# A nanobody against a Digenea bromodomain-containing protein

A tyrosine on one of the target's helices offers a binder two things at once: an aromatic ring to lean on and a hydroxyl group for hydrogen bonding. Leucines, an isoleucine and several arginines share the site with it. The target is a bromodomain-containing protein from Digenea, possibly just one domain of it, and the binder is a 121-residue nanobody.

Target sequence: MATSRADITEVQLGRELLEALLSRANSHLTYLFMDEIDPEALGLRDYRKVVKEPMWLNKMIEKFSDGTYQNIREFVCDFRLMLLNCYRYNGVSSRIGRSAEKLELLFEQKLQLMSP

Starting binder: QVQLVESGGGLVQAGDSLRLSCAASGLSSIVNEMGWFRQAPGREREFVASIRATGRTTYGTDSVKGRFAISRDNAKNTMYLQMNSLKPEDTAVYYCAALVAEDGRSLNFYWGQGTQVTVSS

Predicted starting complex, target first:
Amino acid sequence: MATSRADITEVQLGRELLEALLSRANSHLTYLFMDEIDPEALGLRDYRKVVKEPMWLNKMIEKFSDGTYQNIREFVCDFRLMLLNCYRYNGVSSRIGRSAEKLELLFEQKLQLMSP
Amino acid sequence: QVQLVESGGGLVQAGDSLRLSCAASGLSSIVNEMGWFRQAPGREREFVASIRATGRTTYGTDSVKGRFAISRDNAKNTMYLQMNSLKPEDTAVYYCAALVAEDGRSLNFYWGQGTQVTVSS
Repeated sequence: MATSRADITEVQLGRELLEALLSRANSHLTYLFMDEIDPEALGLRDYRKVVKEPMWLNKMIEKFSDGTYQNIREFVCDFRLMLLNCYRYNGVSSRIGRSAEKLELLFEQKLQLMSP
Repeated sequence: QVQLVESGGGLVQAGDSLRLSCAASGLSSIVNEMGWFRQAPGREREFVASIRATGRTTYGTDSVKGRFAISRDNAKNTMYLQMNSLKPEDTAVYYCAALVAEDGRSLNFYWGQGTQVTVSS
């Protein structure tokens, strides 16, 4: 649990970063990552073998809402994990991988601008 | 080859309704998730609504949710967007999108070519 004023501020900054990424102007990048992938429904036979720790944007929203994140680093790790999962399963040169690269660039640029 | 073909766009007056269709072809199985995006001049594409094969729907904003209704016919791999109480702000090119698991291993995302919707005041 976040127990310091600095931690509380970091969590709020993380929430604001996620909200900025989820603006309608970015929905063409974030659409693919909003919900948990259901490998059985999608016919993805090897997904669970390649992706050991699934992560998605609505889960991060939920973790902010229920107080799971204690600092911004935990959120940043989840966001990067989500993108890494995509690269591992789909490859960086796939259509989805290229969308993930654009989203990564946007995320990292916004994160850098938020650094004190 | 997966192809998405939108239809049903046109010029209408504020307050009118339109129904857009998106037919997916070039595959033998149900498309897992389909959705609509729109792009007004000088803006990025923005999410409007999506629907899964299960019928579960998601909408981009409360304004859209109250006026637009997405549905699908799984047997035809066709998705529909019923647009009611149209406003000039809804003027855009509307694009169909589909998330498809090809060959049982690859997850791919496809765009249609778009259909123009113009709402005059």

Every structure and outcome here comes from computer prediction, and none from a bench experiment. Residues are numbered sequentially along each chain, without an antibody numbering scheme.

At the start, the binder's CDR3 loop touches the target's Leu32, Leu42, Leu44, Arg45, Arg95 and Ile96, while CDR1, CDR2 and framework residues gather around target Tyr31. All replacements are in the binder. Each mutant is built on and compared with the baseline, the best design so far.

## Threonine 54 to serine, leucine 99 to proline, alanine 101 to serine, arginine 105 to lysine

This mutant loses predicted affinity. In CDR3, binder Arg105 forms a salt bridge with target Asp46, while Leu99 and Ala101 graze hydrophobic target residues. Thr54 in CDR2 has no steady contact. Lysine keeps the charge but changes its geometry, and proline restricts the backbone. Either could matter, but the mutant has no reliable pose and the four effects cannot be separated.

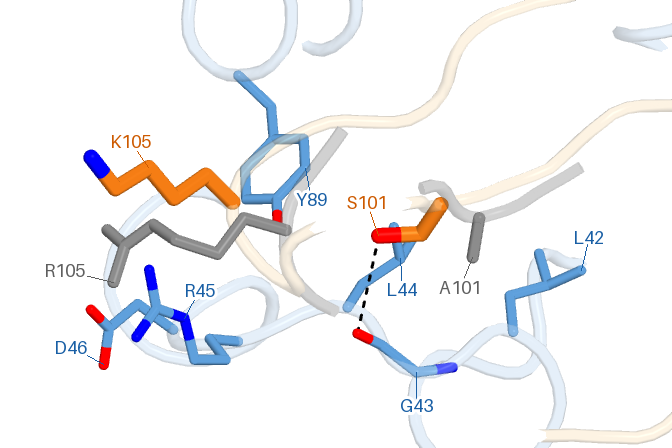
Arginine 105 to lysine and alanine 101 to serine near target Leu42, Leu44, Arg45, Asp46 and Tyr89, with old side chains gray, new ones orange and target residues blue. The close-ups each come from a single predicted structure, whose polar contacts are dashed; the text goes by what most predictions agree on, which may be fewer bonds.

## Asparagine 108 to tryptophan

Tryptophan here seems to diminish predicted affinity. The original CDR3 asparagine only brushes target Ile96. A large ring might fill such a gap, but no convincing complex emerges, suggesting that the spot does not suit bulk.

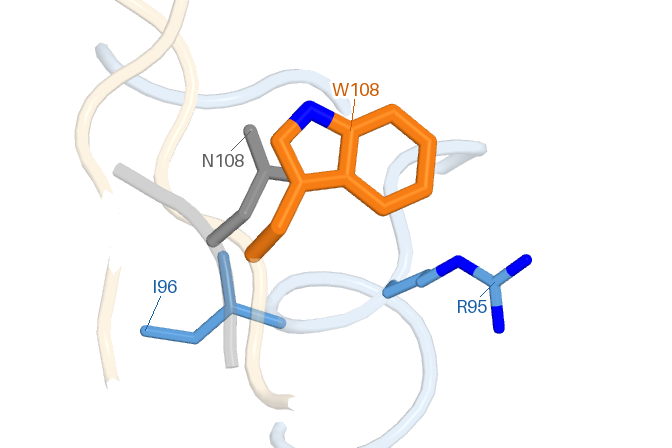
Asparagine 108 to tryptophan beside target Arg95 and Ile96.

## Asparagine 32 to isoleucine

The isoleucine mutant is one to drop, with weaker predicted binding. Asn32 in CDR1 rests on target Leu42 and hydrogen-bonds to the backbone of target Ala41. Isoleucine is branched and nonpolar, so shape or polarity may be responsible. Its pose is too uncertain to tell.

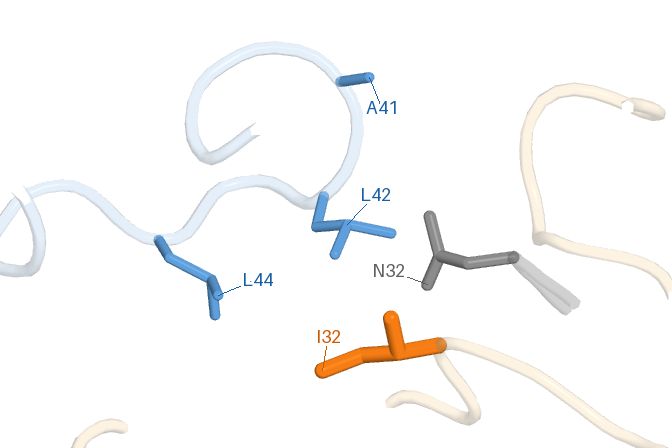
Asparagine 32 to isoleucine near target Ala41, Leu42 and Leu44.

## Asparagine 32 to arginine

Arginine probably leaves the binder holding the target less tightly in the model, again without a dependable pose. It can donate hydrogen bonds, but it is long and charged. Together with isoleucine, this suggests that a compact, neutral, polar residue fits best beside target Leu42.

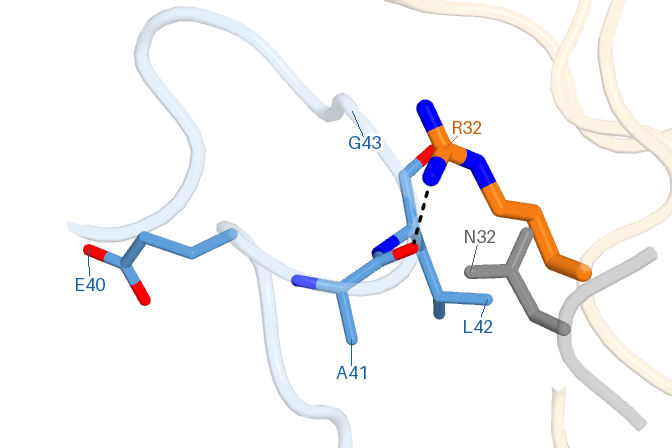
Asparagine 32 to arginine near target Glu40, Ala41, Leu42 and Gly43.

## Glutamate 33 to aspartate, leucine 99 to phenylalanine, glycine 104 to asparagine, phenylalanine 109 to tyrosine

After these replacements, the binder is expected to show lower affinity than the baseline. Binder Glu33 hydrogen-bonds to target Tyr31, Phe109 lies against target Tyr31 and Leu32, and Gly104 pairs backbone to backbone with target Arg45. The mutant shortens the acid and enlarges three CDR3 residues. Crowding is plausible, but no pose is secure enough to locate the problem.

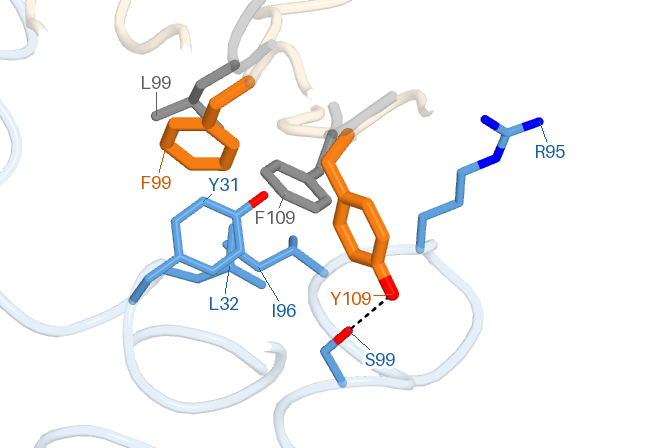
Phenylalanine 109 to tyrosine and leucine 99 to phenylalanine near target Tyr31, Leu32, Arg95 and Ile96.

## Glycine 35 to arginine

What this replacement does is reduce predicted binding. Gly35, at the end of CDR1, has no steady target contact to lose, so contacts do not explain the result. The mutant docks unreliably, perhaps because there is no room for a long side chain.

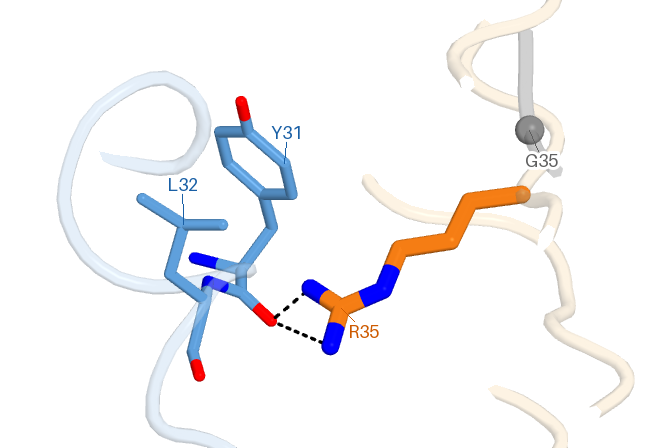
Glycine 35 to arginine near target Tyr31 and Leu32.

## Glutamate 33 to leucine, arginine 56 to lysine, asparagine 108 to aspartate, phenylalanine 109 to histidine

This mutant gains predicted affinity and becomes the baseline, carrying all four replacements forward. Where Asn108 only skimmed target Ile96, Asp108 forms a salt bridge with target Arg95 and hydrogen-bonds to the backbone of both residues. They lie at the start of a helix, where exposed backbone NH groups welcome a short, negatively charged side chain.

Binder Leu33 trades a hydrogen bond to target Tyr31 for nonpolar packing against it. His109 sits on target Leu32 and Ile96, whereas phenylalanine touched Tyr31 and Leu32. Position 56 has no steady contact before or after.

Elsewhere, binder Leu107 reaches target Ile37 and Trp111 reaches target His28. Binder Phe47 and Ser50 leave Tyr31, and Asn32 loses its bond to Ala41, which is evidently dispensable. This comparison cannot credit any single replacement.

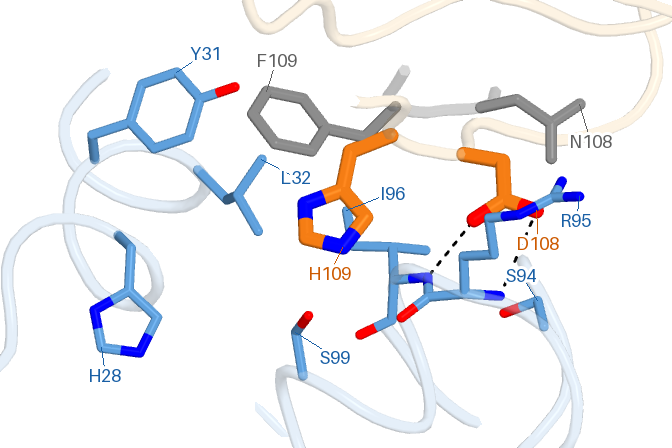
Phenylalanine 109 to histidine and asparagine 108 to aspartate among target Tyr31, Leu32, Ser94, Arg95 and Ile96.

## Histidine 109 to tryptophan

Tryptophan seems to diminish predicted affinity sharply, and the complex loses its defined pose. Histidine fits against target Leu32 and Ile96, where a double ring may be too large.

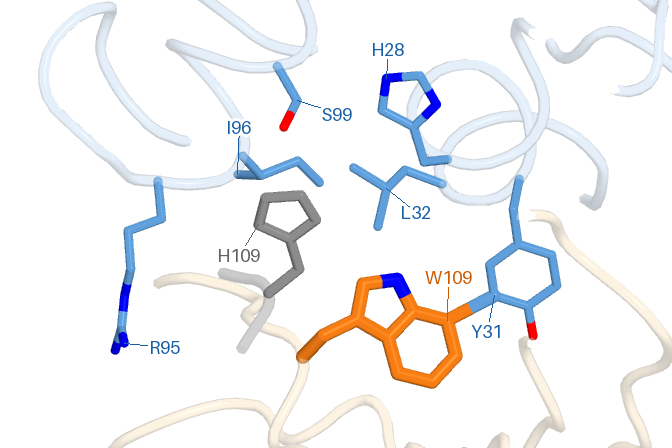
Histidine 109 to tryptophan near target Tyr31, Leu32 and Ile96.

## Histidine 109 to phenylalanine

The phenylalanine mutant is a drop, with far weaker predicted binding and no trustworthy pose. The starting binder has this very residue, so context matters. With the other new residues in place, the space by target Leu32 and Ile96 appears to favor histidine's smaller, polar ring.

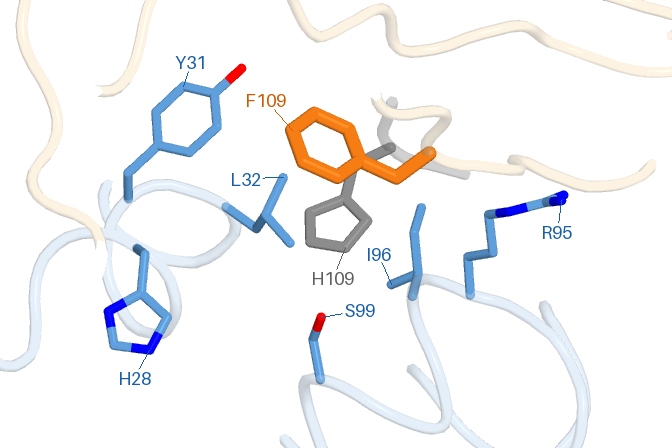
Histidine 109 to phenylalanine near target Tyr31, Leu32 and Ile96.

## Asparagine 32 to glutamine, leucine 99 to serine, alanine 101 to leucine, histidine 109 to leucine

These replacements probably leave the modelled binder attached far less tightly. All four original residues touch target leucines: Asn32 meets Leu42, Ala101 meets Leu44, and Leu99 and His109 meet Leu32. Reshaping them together may spoil the fit, though no credible pose shows how.

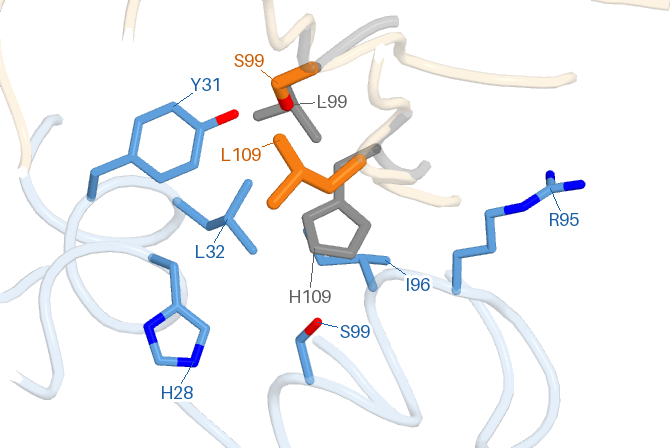
Histidine 109 to leucine and leucine 99 to serine, laid onto the baseline's pose near target Tyr31, Leu32 and Ile96.

## Serine 29 to leucine

After this replacement, the binder shows a large predicted gain in affinity, and Leu29 joins the baseline. Ser29 in CDR1 grazes target Leu42, yet the leucine makes no steady target contact, and binder Leu107 loses a backbone hydrogen bond to target Asn90. The contacts do not explain the gain. An effect on the shape of CDR1 is one possibility.

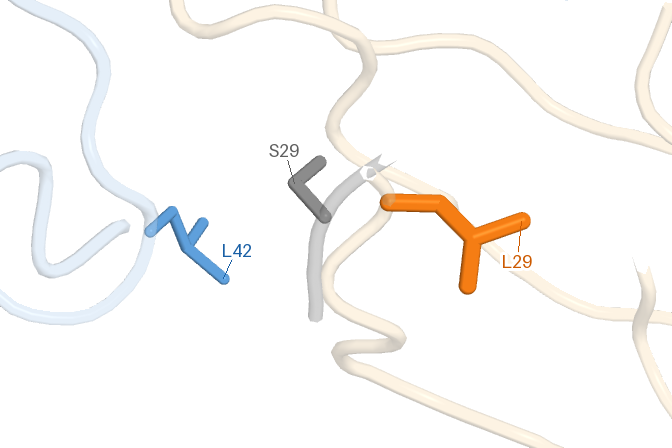
Serine 29 to leucine with target Leu42.

## Leucine 33 to valine, alanine 98 to valine, leucine 99 to valine, tyrosine 110 to phenylalanine

What this set does is greatly reduce predicted binding. Binder Leu33 and Tyr110 lean on target Tyr31 and Arg95 respectively, while Ala98 and Leu99 make only glancing contact. Valine is shorter than leucine and bulkier than alanine, and phenylalanine lacks tyrosine's hydroxyl. With the pose unresolved, any of these could contribute.

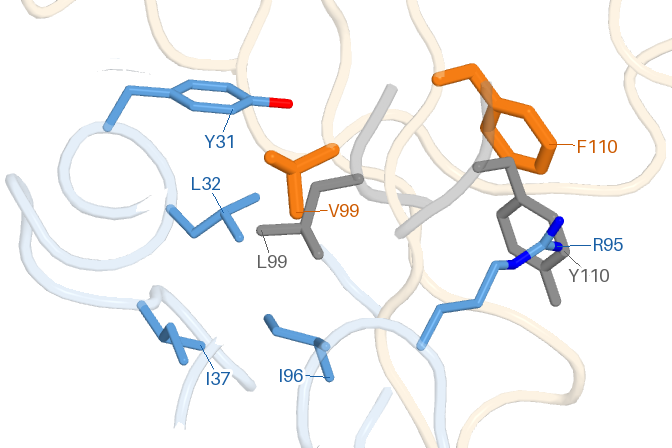
Leucine 99 to valine and tyrosine 110 to phenylalanine near target Tyr31, Leu32, Arg95 and Ile96.

## Aspartate 108 to histidine

The histidine mutant loses much of its predicted affinity and has no settled pose. Histidine is larger and lacks the negative charge, so it presumably cannot reproduce aspartate's salt bridge to target Arg95 or its grip on the neighboring backbone.

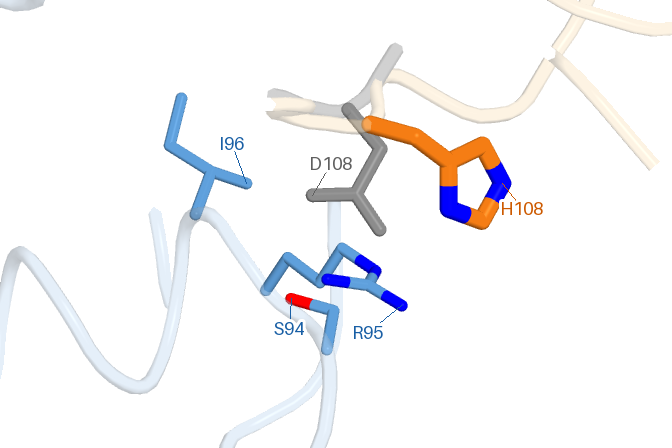
Aspartate 108 to histidine beside target Ser94, Arg95 and Ile96.

## Tyrosine 110 to valine

Valine seems to diminish predicted affinity greatly. The CDR3 tyrosine lies against target Arg95, which valine scarcely reaches. Binder Asp108 also loses its hydrogen bonds to the backbone of target Arg95 and Ile96, suggesting that the ring helps hold this whole arrangement in place.

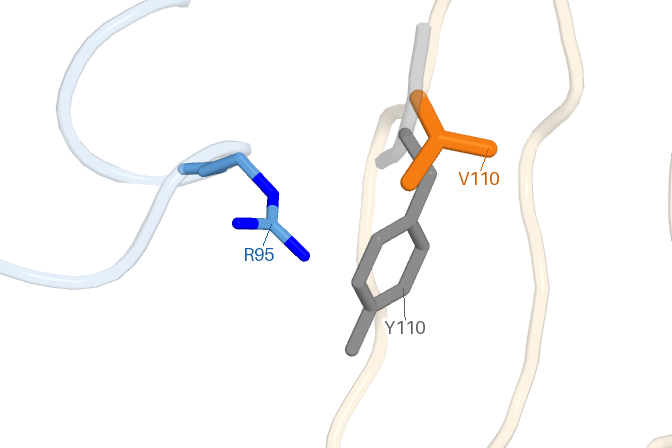
Tyrosine 110 to valine beside target Arg95.

## Glycine 104 to leucine

The leucine mutant is a drop, predicted to bind far worse and lacking a reliable pose. Gly104 hydrogen-bonds to target Arg45 backbone to backbone. Glycine permits tight turns and close approach, and a side chain may obstruct either, consistent with the earlier mutant carrying asparagine here.

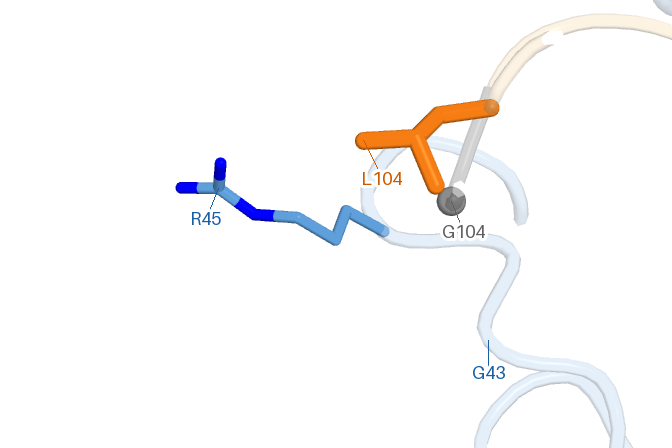
Glycine 104 to leucine near target Gly43 and Arg45.

## Lysine 56 to arginine, alanine 101 to serine, aspartate 108 to asparagine, histidine 109 to phenylalanine

These replacements probably leave the binder much more loosely bound in the model, with no clear pose. In the current baseline, binder Lys56 forms a salt bridge with target Asp35, Ala101 touches target Leu42 and Leu44, and His109 hydrogen-bonds to target Tyr31. Phenylalanine cannot make that bond, and asparagine cannot form a salt bridge with target Arg95. Both are likely costs, though neither is isolated here.

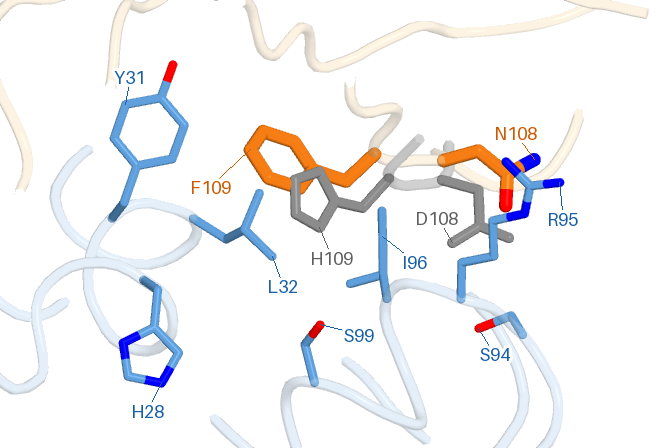
Histidine 109 to phenylalanine and aspartate 108 to asparagine near target Tyr31, Leu32, Arg95 and Ile96.

## Aspartate 108 to serine

After this replacement, the binder shows a large predicted loss in affinity. Serine makes no steady target contact, giving up the salt bridge and both hydrogen bonds to the target backbone. Binder Leu99 settles onto target Leu32 and Ile96, and Leu107 regains its bond to target Asn90, but these apparently cannot compensate. Small and polar is not enough here.

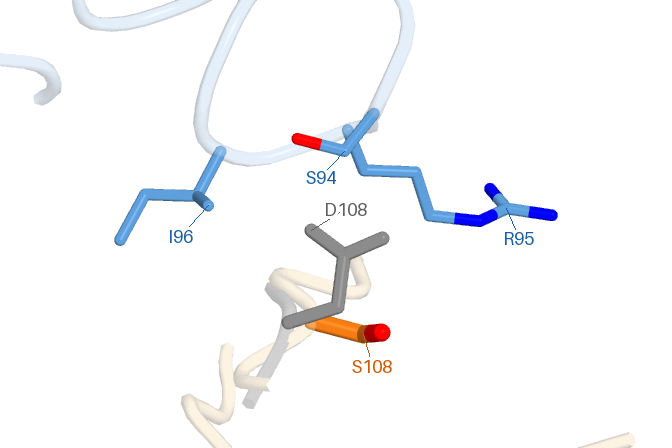
Aspartate 108 to serine beside target Ser94, Arg95 and Ile96.

## The final design

The best design carries serine 29 to leucine, glutamate 33 to leucine, arginine 56 to lysine, asparagine 108 to aspartate and phenylalanine 109 to histidine. It is predicted to bind far better than the start, with a confidently modelled interface.

Final binder: QVQLVESGGGLVQAGDSLRLSCAASGLSLIVNLMGWFRQAPGREREFVASIRATGKTTYGTDSVKGRFAISRDNAKNTMYLQMNSLKPEDTAVYYCAALVAEDGRSLDHYWGQGTQVTVSS

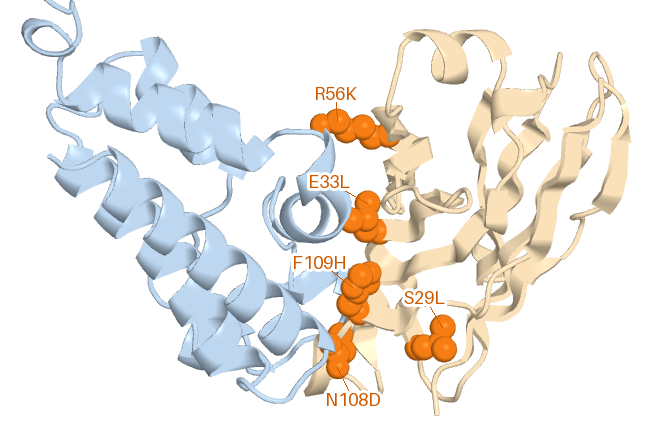
The whole final complex, with the target pale blue, the binder pale orange and side chains that differ from the start as orange spheres.

## What this target wants

The predictions favor a closely fitted CDR3. Binder position 108 wants aspartate, for target Arg95 and the backbone of Arg95 and Ile96, supported by tyrosine's ring at 110. Position 109 wants histidine, which nestles against target Leu32 and Ile96 and hydrogen-bonds to Tyr31. Glycine suits 104, against the backbone of target Arg45.

Asparagine at binder position 32 and leucine at 29 are also favored, the latter for unclear reasons. Other contacts are not tested individually: binder Leu33 and Phe37 cover target Tyr31, Ala101 and Leu107 meet target Leu44, and Arg52 and Lys56 pair with target Asp35.

The predictions argue against bulk at binder positions 35, 104 and 108, larger rings at 109, isoleucine or arginine at 32, and giving up either the charge at 108 or the ring at 110.